The target is TsaE from Chromatiaceae, a protein that helps make the tRNA modification threonylcarbamoyladenosine.

Target sequence (possibly a single domain): MTAPFVADCYLPNETAQLELGRALAPALIGRAGLIFLHGDLGAGKTTLVRGLLRGLGVTGTVRSPTYTLIEPYSIQLADKTTTWPLFHLDLYRLADPRELDELGWRDLRADGGLLLIEWPERGAPLLPAADVSLHLTITASARQLRASGQPSWAAVMAVMQCFSDPQKVQVN

Starting binder, a 67-residue minibinder: NRSEEAEYIYEAIKAAVDILLKRPGQSKSRMEKAIEVLKKYFKEDPEYGPEAQELLNKLQKKLKELQ

In silico complex, binder last:
């Protein structure tokens, strides 16, 4: 896999969104990078994050940090002595992109953190290209998810391929 | 790092398969897709071929039980 990947899946309900999120956890754990979550209000971005965090062993209520902009998590790795930092950002209320720099996002990634960013367009042009971009589109009570990303993140594509729904067969 | 990438892919597919096996009657088509995915990435892989075959066997057994 030497080219950027693109993958699609259909998520018929909230349970499927949570399950996909949980299945993504091993594809992401321990990695530094930027994951962008795109979609309109109510598209399921936070639901996907909640599923992911549960797959990483986080319990309790997960809400998008719309007012604080950032919620940190310290994830215990398999060796049980190392923790890995994960940050959930929501830039919906970002007034000035320079506020993003004040959060220290570059240092967070450089120190090994994974940043999950909702509404990443609000951080333009200060945010670079993501390692993985996730696009949620609302289709009635369901969601279409499209992922694209760098070749080294192909584990995301593999998970999405397992969750592809044949009922949404592409018509040529 | 090829070995590291293969580990991420294998562990992620395994997690997906484990989820699908919890509700097999609601996951038949996705279990079939997971078989295709495992074969795509690991059919002749020297490091993960045996583990992938074990997952394939679980999926095929469960699908047979649903018929």
């Amino acid at each position: 896999m030497t080219a950027p990947f693109v993958a699609d899946c259909y998520l018929p309900n909230e349970t499927a969104q949570l399950e996909l999120g949980r299945a993504l956890a091993p594809a992401l754990i321990g990695r530094a990078g930027l994951i962008f979550l795109h979609g309109d209000l109510g598209a399921g971005k936070t639901t996907l994050v909640r599923g992911l965090l549960r797959g990483l062993g986080v319990t309790g209520t997960v809400r998008s940090p719309t007012y604080t902009l950032i919620e940190p998590y310290s994830i215990q790795l398999a060796d049980k002595t190392t923790t890995w930092p994960l940050f959930h950002l929501d830039l919906y209320r970002l007034a000035d992109p320079r506020e993003l720099d004040e959060l220290g996002w570059r240092d967070l990634r450089a120190d090994g953190g994974l940043l999950l960013i909702e509404w990443p367009e609000r951080g333009a042009p200060l945010l670079p290209a993501a390692d993985v971009s996730l696009h949620l589109t609302i289709t009635a009570s369901a969601r279409q998810l499209r992922a694209s990303g760098q070749p080294s993140w192909a584990a995301v594509m593999a998970v999405m391929q397992c969750f592809s729904d044949p009922q949404k067969v592409q018509v040529n | 790092n090829r070995s590291e990438e293969a580990e991420y892919i294998y562990e992620a597919i395994k997690a997906a398969v484990d989820i699908l096996l919890k509700r097999p009657g609601q996951s038949k088509s996705r279990m079939e897709k997971a078989i295709e995915v495992l074969k795509k990435y690991f059919k002749e892989d020297p490091e993960y071929g045996p583990e992938a075959q074990e997952l394939l066997n679980k999926l095929q057994k469960k699908l047979k039980e649903l018929q």

The site spans two largely helical stretches of the target, around E19 to R31 and A154 to P166, with Y10 on a nearby strand. Structures and outcomes are computed, not measured, with each mutation's effect inferred from a model's assessment of the interface. Mutated positions always belong to the binder, and the starting design is the first lead.

Problem. In binder helix 2, V37 packs against target Q161 and C162, and Y41 against A158. What follows from V to Q at position 37 and Y to L at position 41?

Solution. The pair is predicted to be harmful. The binder shifts: Q37 finds no steady partner, L41 meets target M157, and binder R30 loses its hydrogen bond to target Y10. Helix 2 seems to have lost its seating.

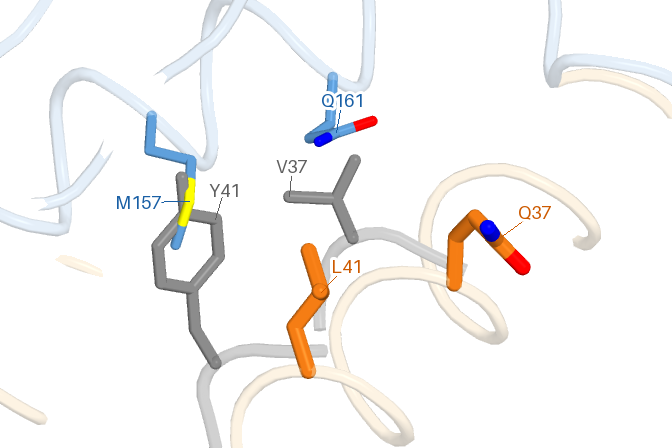
Y to L at position 41 and V to Q at position 37 near target M157 and Q161, with the old binder laid onto the new pose, old side chains gray, new ones orange and target residues blue. These views use one predicted model apiece and draw its polar contacts as dashes; some don't hold up in repeat predictions, and the text doesn't count them.

Problem. Binder A12, in helix 1, rests on target P26 and A27; loop residue R23 forms a salt bridge with target E19; and K33, in helix 2, grazes target Q161, C162 and S164. How do A to V at position 12, R to K at position 23 and K to T at position 33 fare?

Solution. They bring a large predicted loss. V12 adds target A155, K23 keeps the salt bridge and T33 remains peripheral. Binder Y8 moves its hydrogen bond from target I29 to A27, so valine may be nudging helix 1 aside.

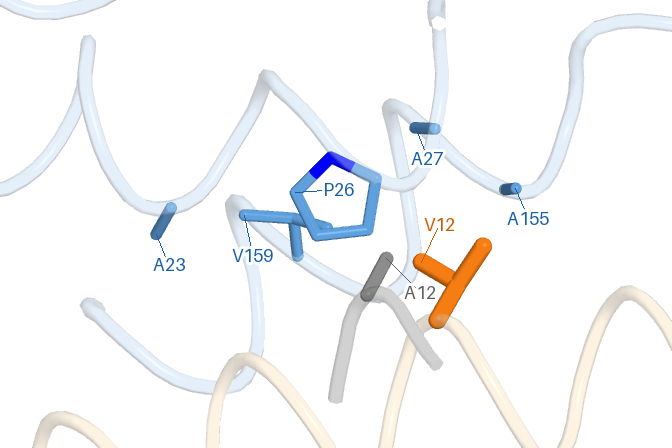
A to V at position 12, with target A23, P26, A27, A155 and V159.

Problem. In helix 1, Y8 packs on target A27 and R31 and hydrogen-bonds to the I29 backbone, while A16 touches target C162 and F163. What about Y to R at position 8 with A to V at position 16?

Solution. This is a predicted gain, and the mutant becomes the current lead. R8 bonds to the backbones of target P26 and I29, despite the like charge of R31 nearby. V16 keeps alanine's partners with more nonpolar bulk. Either could contribute, as could new hydrogen bonds from binder K33 to target S164 and binder Y41 to target Q161.

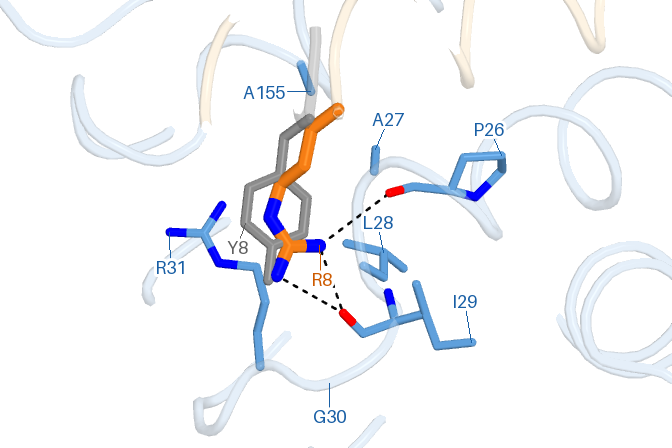
Y to R at position 8, beside target P26 through R31 and A155.

Problem. Binder I9 sits on target A155, V37 on Q161 and C162, and Y41 on A158 and Q161. What do I to W at position 9, V to F at position 37 and Y to M at position 41 do?

Solution. They are predicted to be very harmful. Both new rings reach target A158, but M41 has no lasting contact, and binder R8 and R30 lose their bonds to target P26 and Y10. The rings may be too bulky for this surface.

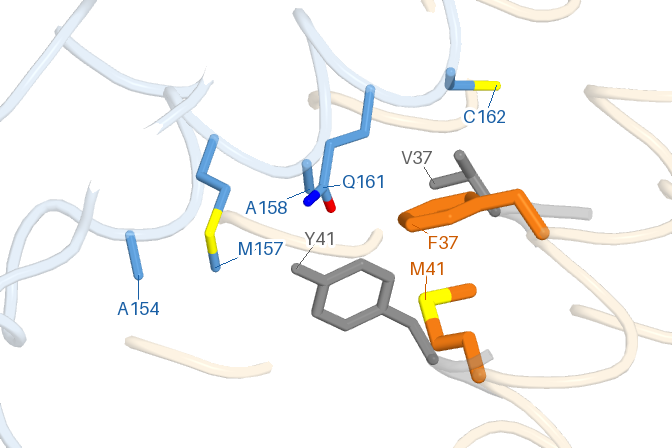
V to F at position 37 and Y to M at position 41, with target A154, M157, A158, Q161 and C162.

Problem. In helix 1, E11 skims target P26 and I13 packs on target A158. What comes of E to Q at position 11 and I to A at position 13?

Solution. The result is a predicted loss. Q11 settles on P26, but A13 has no steady partner and binder V16 leaves target F163. Shortening isoleucine probably opens a gap in the nonpolar packing.

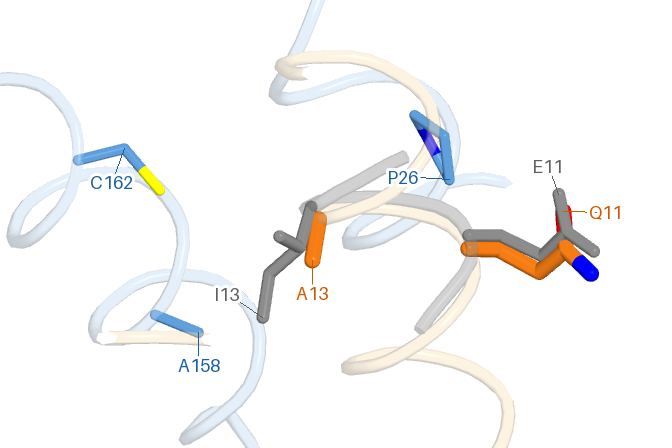
E to Q at position 11 and I to A at position 13, with target P26, A158 and C162.

Problem. Binder R30, in helix 2, hydrogen-bonds to the backbone of target Y10, F163 and S164; I9 touches target A155, and Y41 meets A158 and Q161. Consider I to V at position 9, R to L at position 30 and Y to S at position 41: what happens?

Solution. The mutant is predicted to be harmful. V9 stays on A155, but L30 only brushes the target and S41 disengages. Leucine's side chain cannot donate hydrogen bonds and serine lacks tyrosine's reach, both plausible costs.

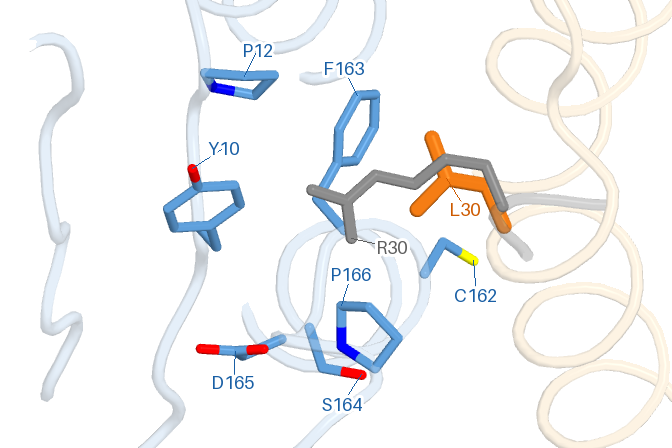
R to L at position 30, with target Y10, P12 and C162 through P166.

Problem. Binder R8 bonds to target P26 and I29, A15 lies against A23 and P26, and V37 against Q161 and C162. How do R to W at position 8, A to Y at position 15 and V to N at position 37 fare?

Solution. A large loss is predicted. The binder cannot be placed reliably, so its contacts offer no explanation. Crowding by the new rings on helix 1 is one possibility.

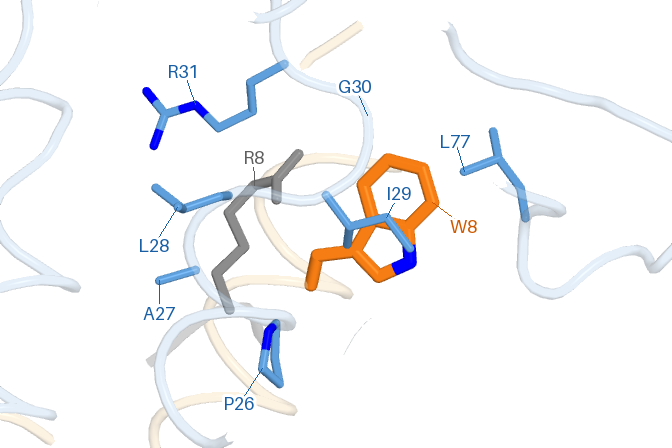
R to W at position 8, with target P26 through R31 and L77.

Problem. Binder V37 and Y41 together cover target A158, Q161 and C162. What is the effect of V to A at position 37 and Y to R at position 41?

Solution. These are predicted to be strongly harmful. A37 hardly reaches C162, and R41 only grazes A158 and Q161. With no other contact changes, lost packing here is the likely cause.

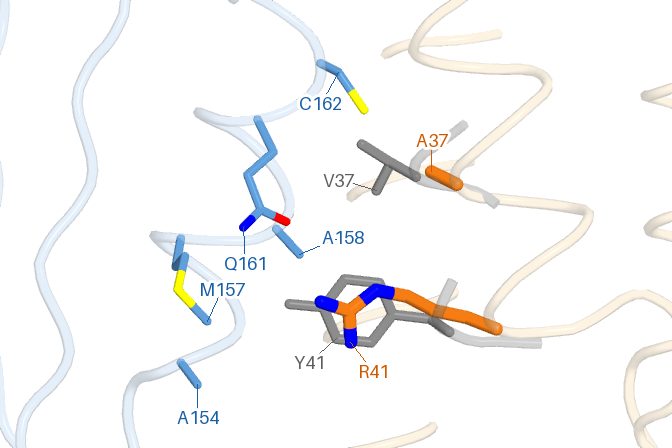
Y to R at position 41 and V to A at position 37, with target A154, M157, A158, Q161 and C162.

Problem. Binder I9 touches target A155, A12 lightly meets the patch around P26 and V159, and R23 pairs with target E19. What about I to V at position 9, A to M at position 12 and R to K at position 23?

Solution. The predicted loss is large. V9 adds target A158, M12 spreads from P26 to V159, and K23 retains the salt bridge. Yet binder R30, K33 and Y41 each lose a hydrogen bond, suggesting that methionine props the partners apart.

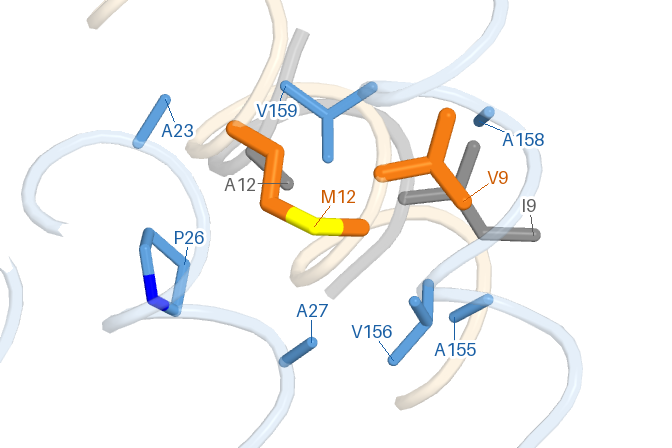
A to M at position 12 and I to V at position 9, with target A23, P26, A27, A155, V156, A158 and V159.

Problem. Binder A12 lies close to target P26, V16 packs on C162 and F163, and Y41 meets A158 and Q161. What follows from A to G at position 12, V to A at position 16 and Y to L at position 41?

Solution. Together they are predicted to be very harmful. G12 makes only faint contact, A16 keeps valine's partners with less bulk, and L41 has none. Binder K33 also loses its bond to target S164. Packing is probably too thin on both helices.

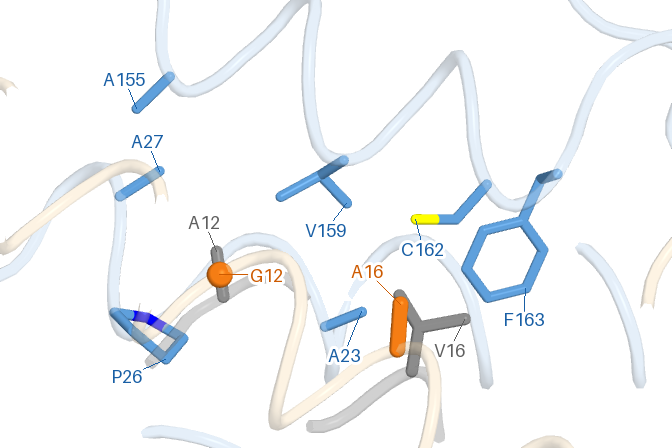
V to A at position 16 and A to G at position 12, with target A23, P26, A27, A155, V159, C162 and F163.

Problem. Binder A15 rests on target A23 and P26, R23 bridges to E19, and V37 packs on Q161 and C162. How do A to L at position 15, R to L at position 23 and V to S at position 37 fare?

Solution. Expect a large predicted loss. L15 adds target R22, but uncharged L23 cannot form the salt bridge and S37 scarcely touches the target. Those losses seem to outweigh new polar contacts from binder E5.

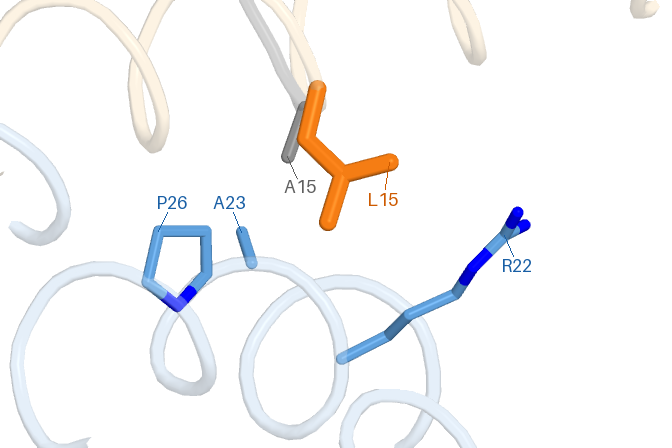
A to L at position 15, with target R22, A23 and P26.

Problem. In helix 1, E5 grazes target A154 and A12 faces P26 and V159; in helix 2, V37 meets Q161 and C162. What do E to I at position 5, A to F at position 12 and V to M at position 37 do?

Solution. They are predicted to be severely harmful, and no trustworthy pose emerges. Phenylalanine may not fit at position 12, though there are no contacts to confirm it.

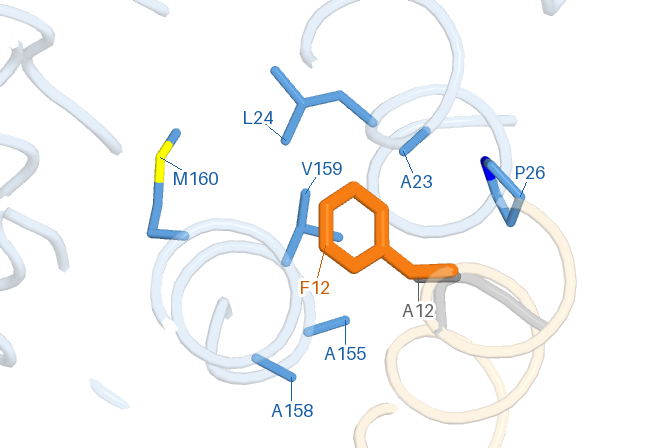
A to F at position 12, laid onto the earlier design's pose, with target A23, L24, P26, A155, A158, V159 and M160.

Problem. Binder R8 bonds to the backbone of target P26 and I29, while K33 packs on C162 and bonds to S164. What comes of R to S at position 8 with K to R at position 33?

Solution. The pair gives a large predicted loss. R33 preserves lysine's contacts and adds target P166, whereas S8 merely brushes A155. The likelier culprit is serine, too short to reach that backbone.

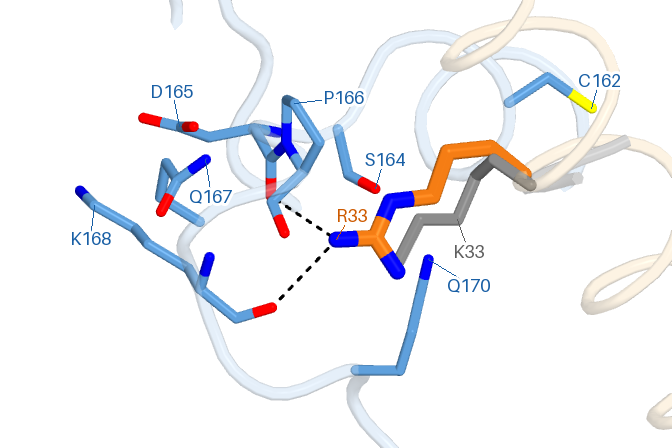
K to R at position 33, with target C162 through K168 and Q170.

Problem. Binder R8 bonds to target P26 and I29 beside the positive R31, A12 skims P26, and S29, in helix 2, touches target P166. What about R to E at position 8, A to V at position 12 and S to D at position 29?

Solution. This mutant is predicted to be very harmful. E8 forms a salt bridge with R31 but gives up the backbone bonds, V12 packs more widely, and D29 stays on P166. Charge pairing apparently cannot offset the lost bonds, the bulk at position 12, or both.

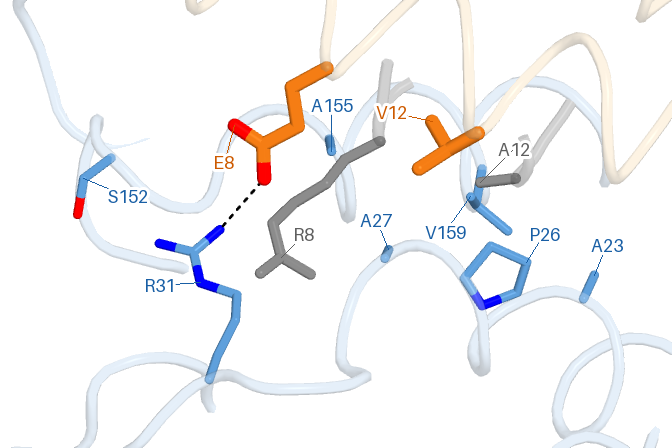
R to E at position 8 and A to V at position 12, with target A23, P26, A27, R31, S152, A155 and V159.

Problem. Binder I13 packs on target A158, S29 on P166, and K33 on C162 while bonding to S164. How do I to L at position 13, S to Y at position 29 and K to N at position 33 fare?

Solution. They are predicted to be helpful, and this mutant is now the current lead. L13 stays on A158, Y29 meets P166, and N33 bonds to the backbone of C162 and S164, although binder Y41 loses its bond to target Q161. An aromatic ring suits proline and a short amide suits exposed backbone, but the credit cannot be divided.

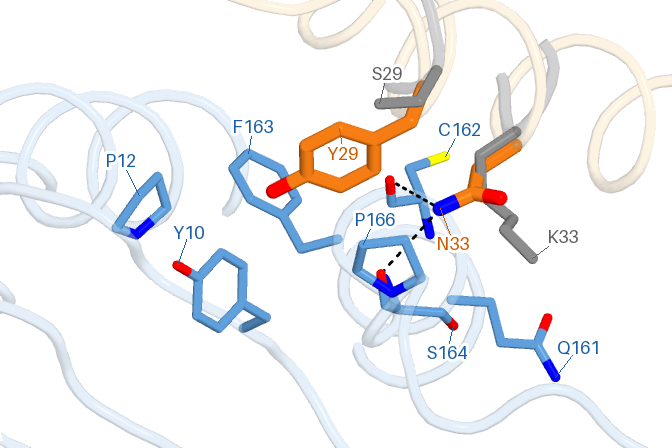
K to N at position 33 and S to Y at position 29, with target Y10, P12, Q161 through S164 and P166.

Problem. Binder L20 in helix 1 and E47 in a loop have no steady partners, and A34 in helix 2 grazes target C162. What follows from L to F at position 20, A to T at position 34 and E to Q at position 47?

Solution. The mutations are predicted to be harmless, with no clear gain, so the current lead stands. F20 packs on target C162 and F163, T34 meets C162, and Q47 stays clear. Binder N33 loses its bond to C162, perhaps cancelling the added packing.

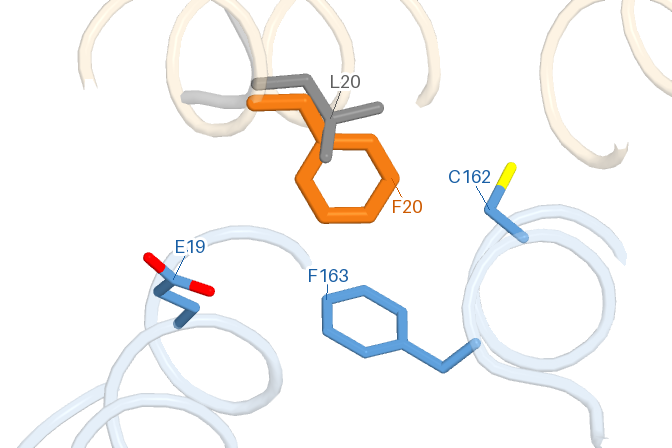
L to F at position 20, with target E19, C162 and F163.

Problem. Binder A12 touches target A27, V37 packs on A158, Q161 and C162, and N57 in helix 3 has no steady contact. What do A to G at position 12, V to Q at position 37 and N to D at position 57 do?

Solution. They are predicted to be neutral, and the current lead is kept. G12 makes light contact, Q37 packs on Q161 and C162, and D57 remains uninvolved. Both G12 and Q37 appeared in earlier losses, but alongside L41, so keeping binder Y41 may matter, as may the newer lead's mutations.

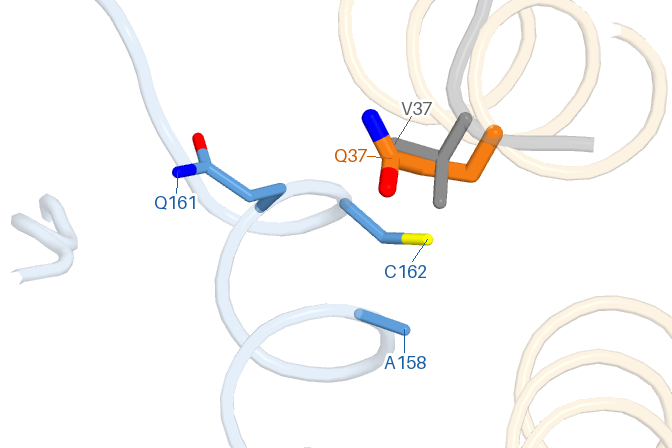
V to Q at position 37, with target A158, Q161 and C162.

The best design overall carries R8, L13, V16, Y29 and N33, and shows a large predicted gain over the start, with a confidently modelled interface.

Its sequence: NRSEEAERIYEALKAVVDILLKRPGQSKYRMENAIEVLKKYFKEDPEYGPEAQELLNKLQKKLKELQ

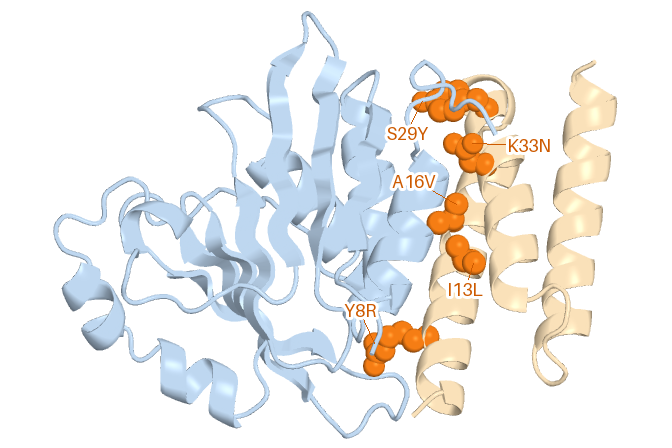
The whole final complex, with the target pale blue, the binder pale orange and side chains that differ from the start as orange spheres.

Because mutations always came in groups, what this target wants is inferred from patterns. On binder helix 1, the predictions favor arginine at position 8, bonding to the backbone of target P26 and I29. They favor medium aliphatic side chains at 9, 13 and 16, against target A155, A158, V159 and C162, and small ones at 12 and 15, near target P26 and A27. Binder I19 packs on target E19, R22 and A23, and binder R23 supplies a salt bridge to that glutamate.

On helix 2, the predictions favor tyrosine at 29 against target P166, with arginine at 30 and asparagine at 33 bonding to the backbone of target Y10, C162 and S164. Valine at 37, where glutamine can be tolerated, and tyrosine at 41 cover target A158 through C162.

The predictions argue against enlarging binder positions 12 or 15, shrinking 13 or 37, or replacing R8, R23, R30 or Y41. Extra packing is not expected to help when it costs hydrogen bonds to the target's backbone.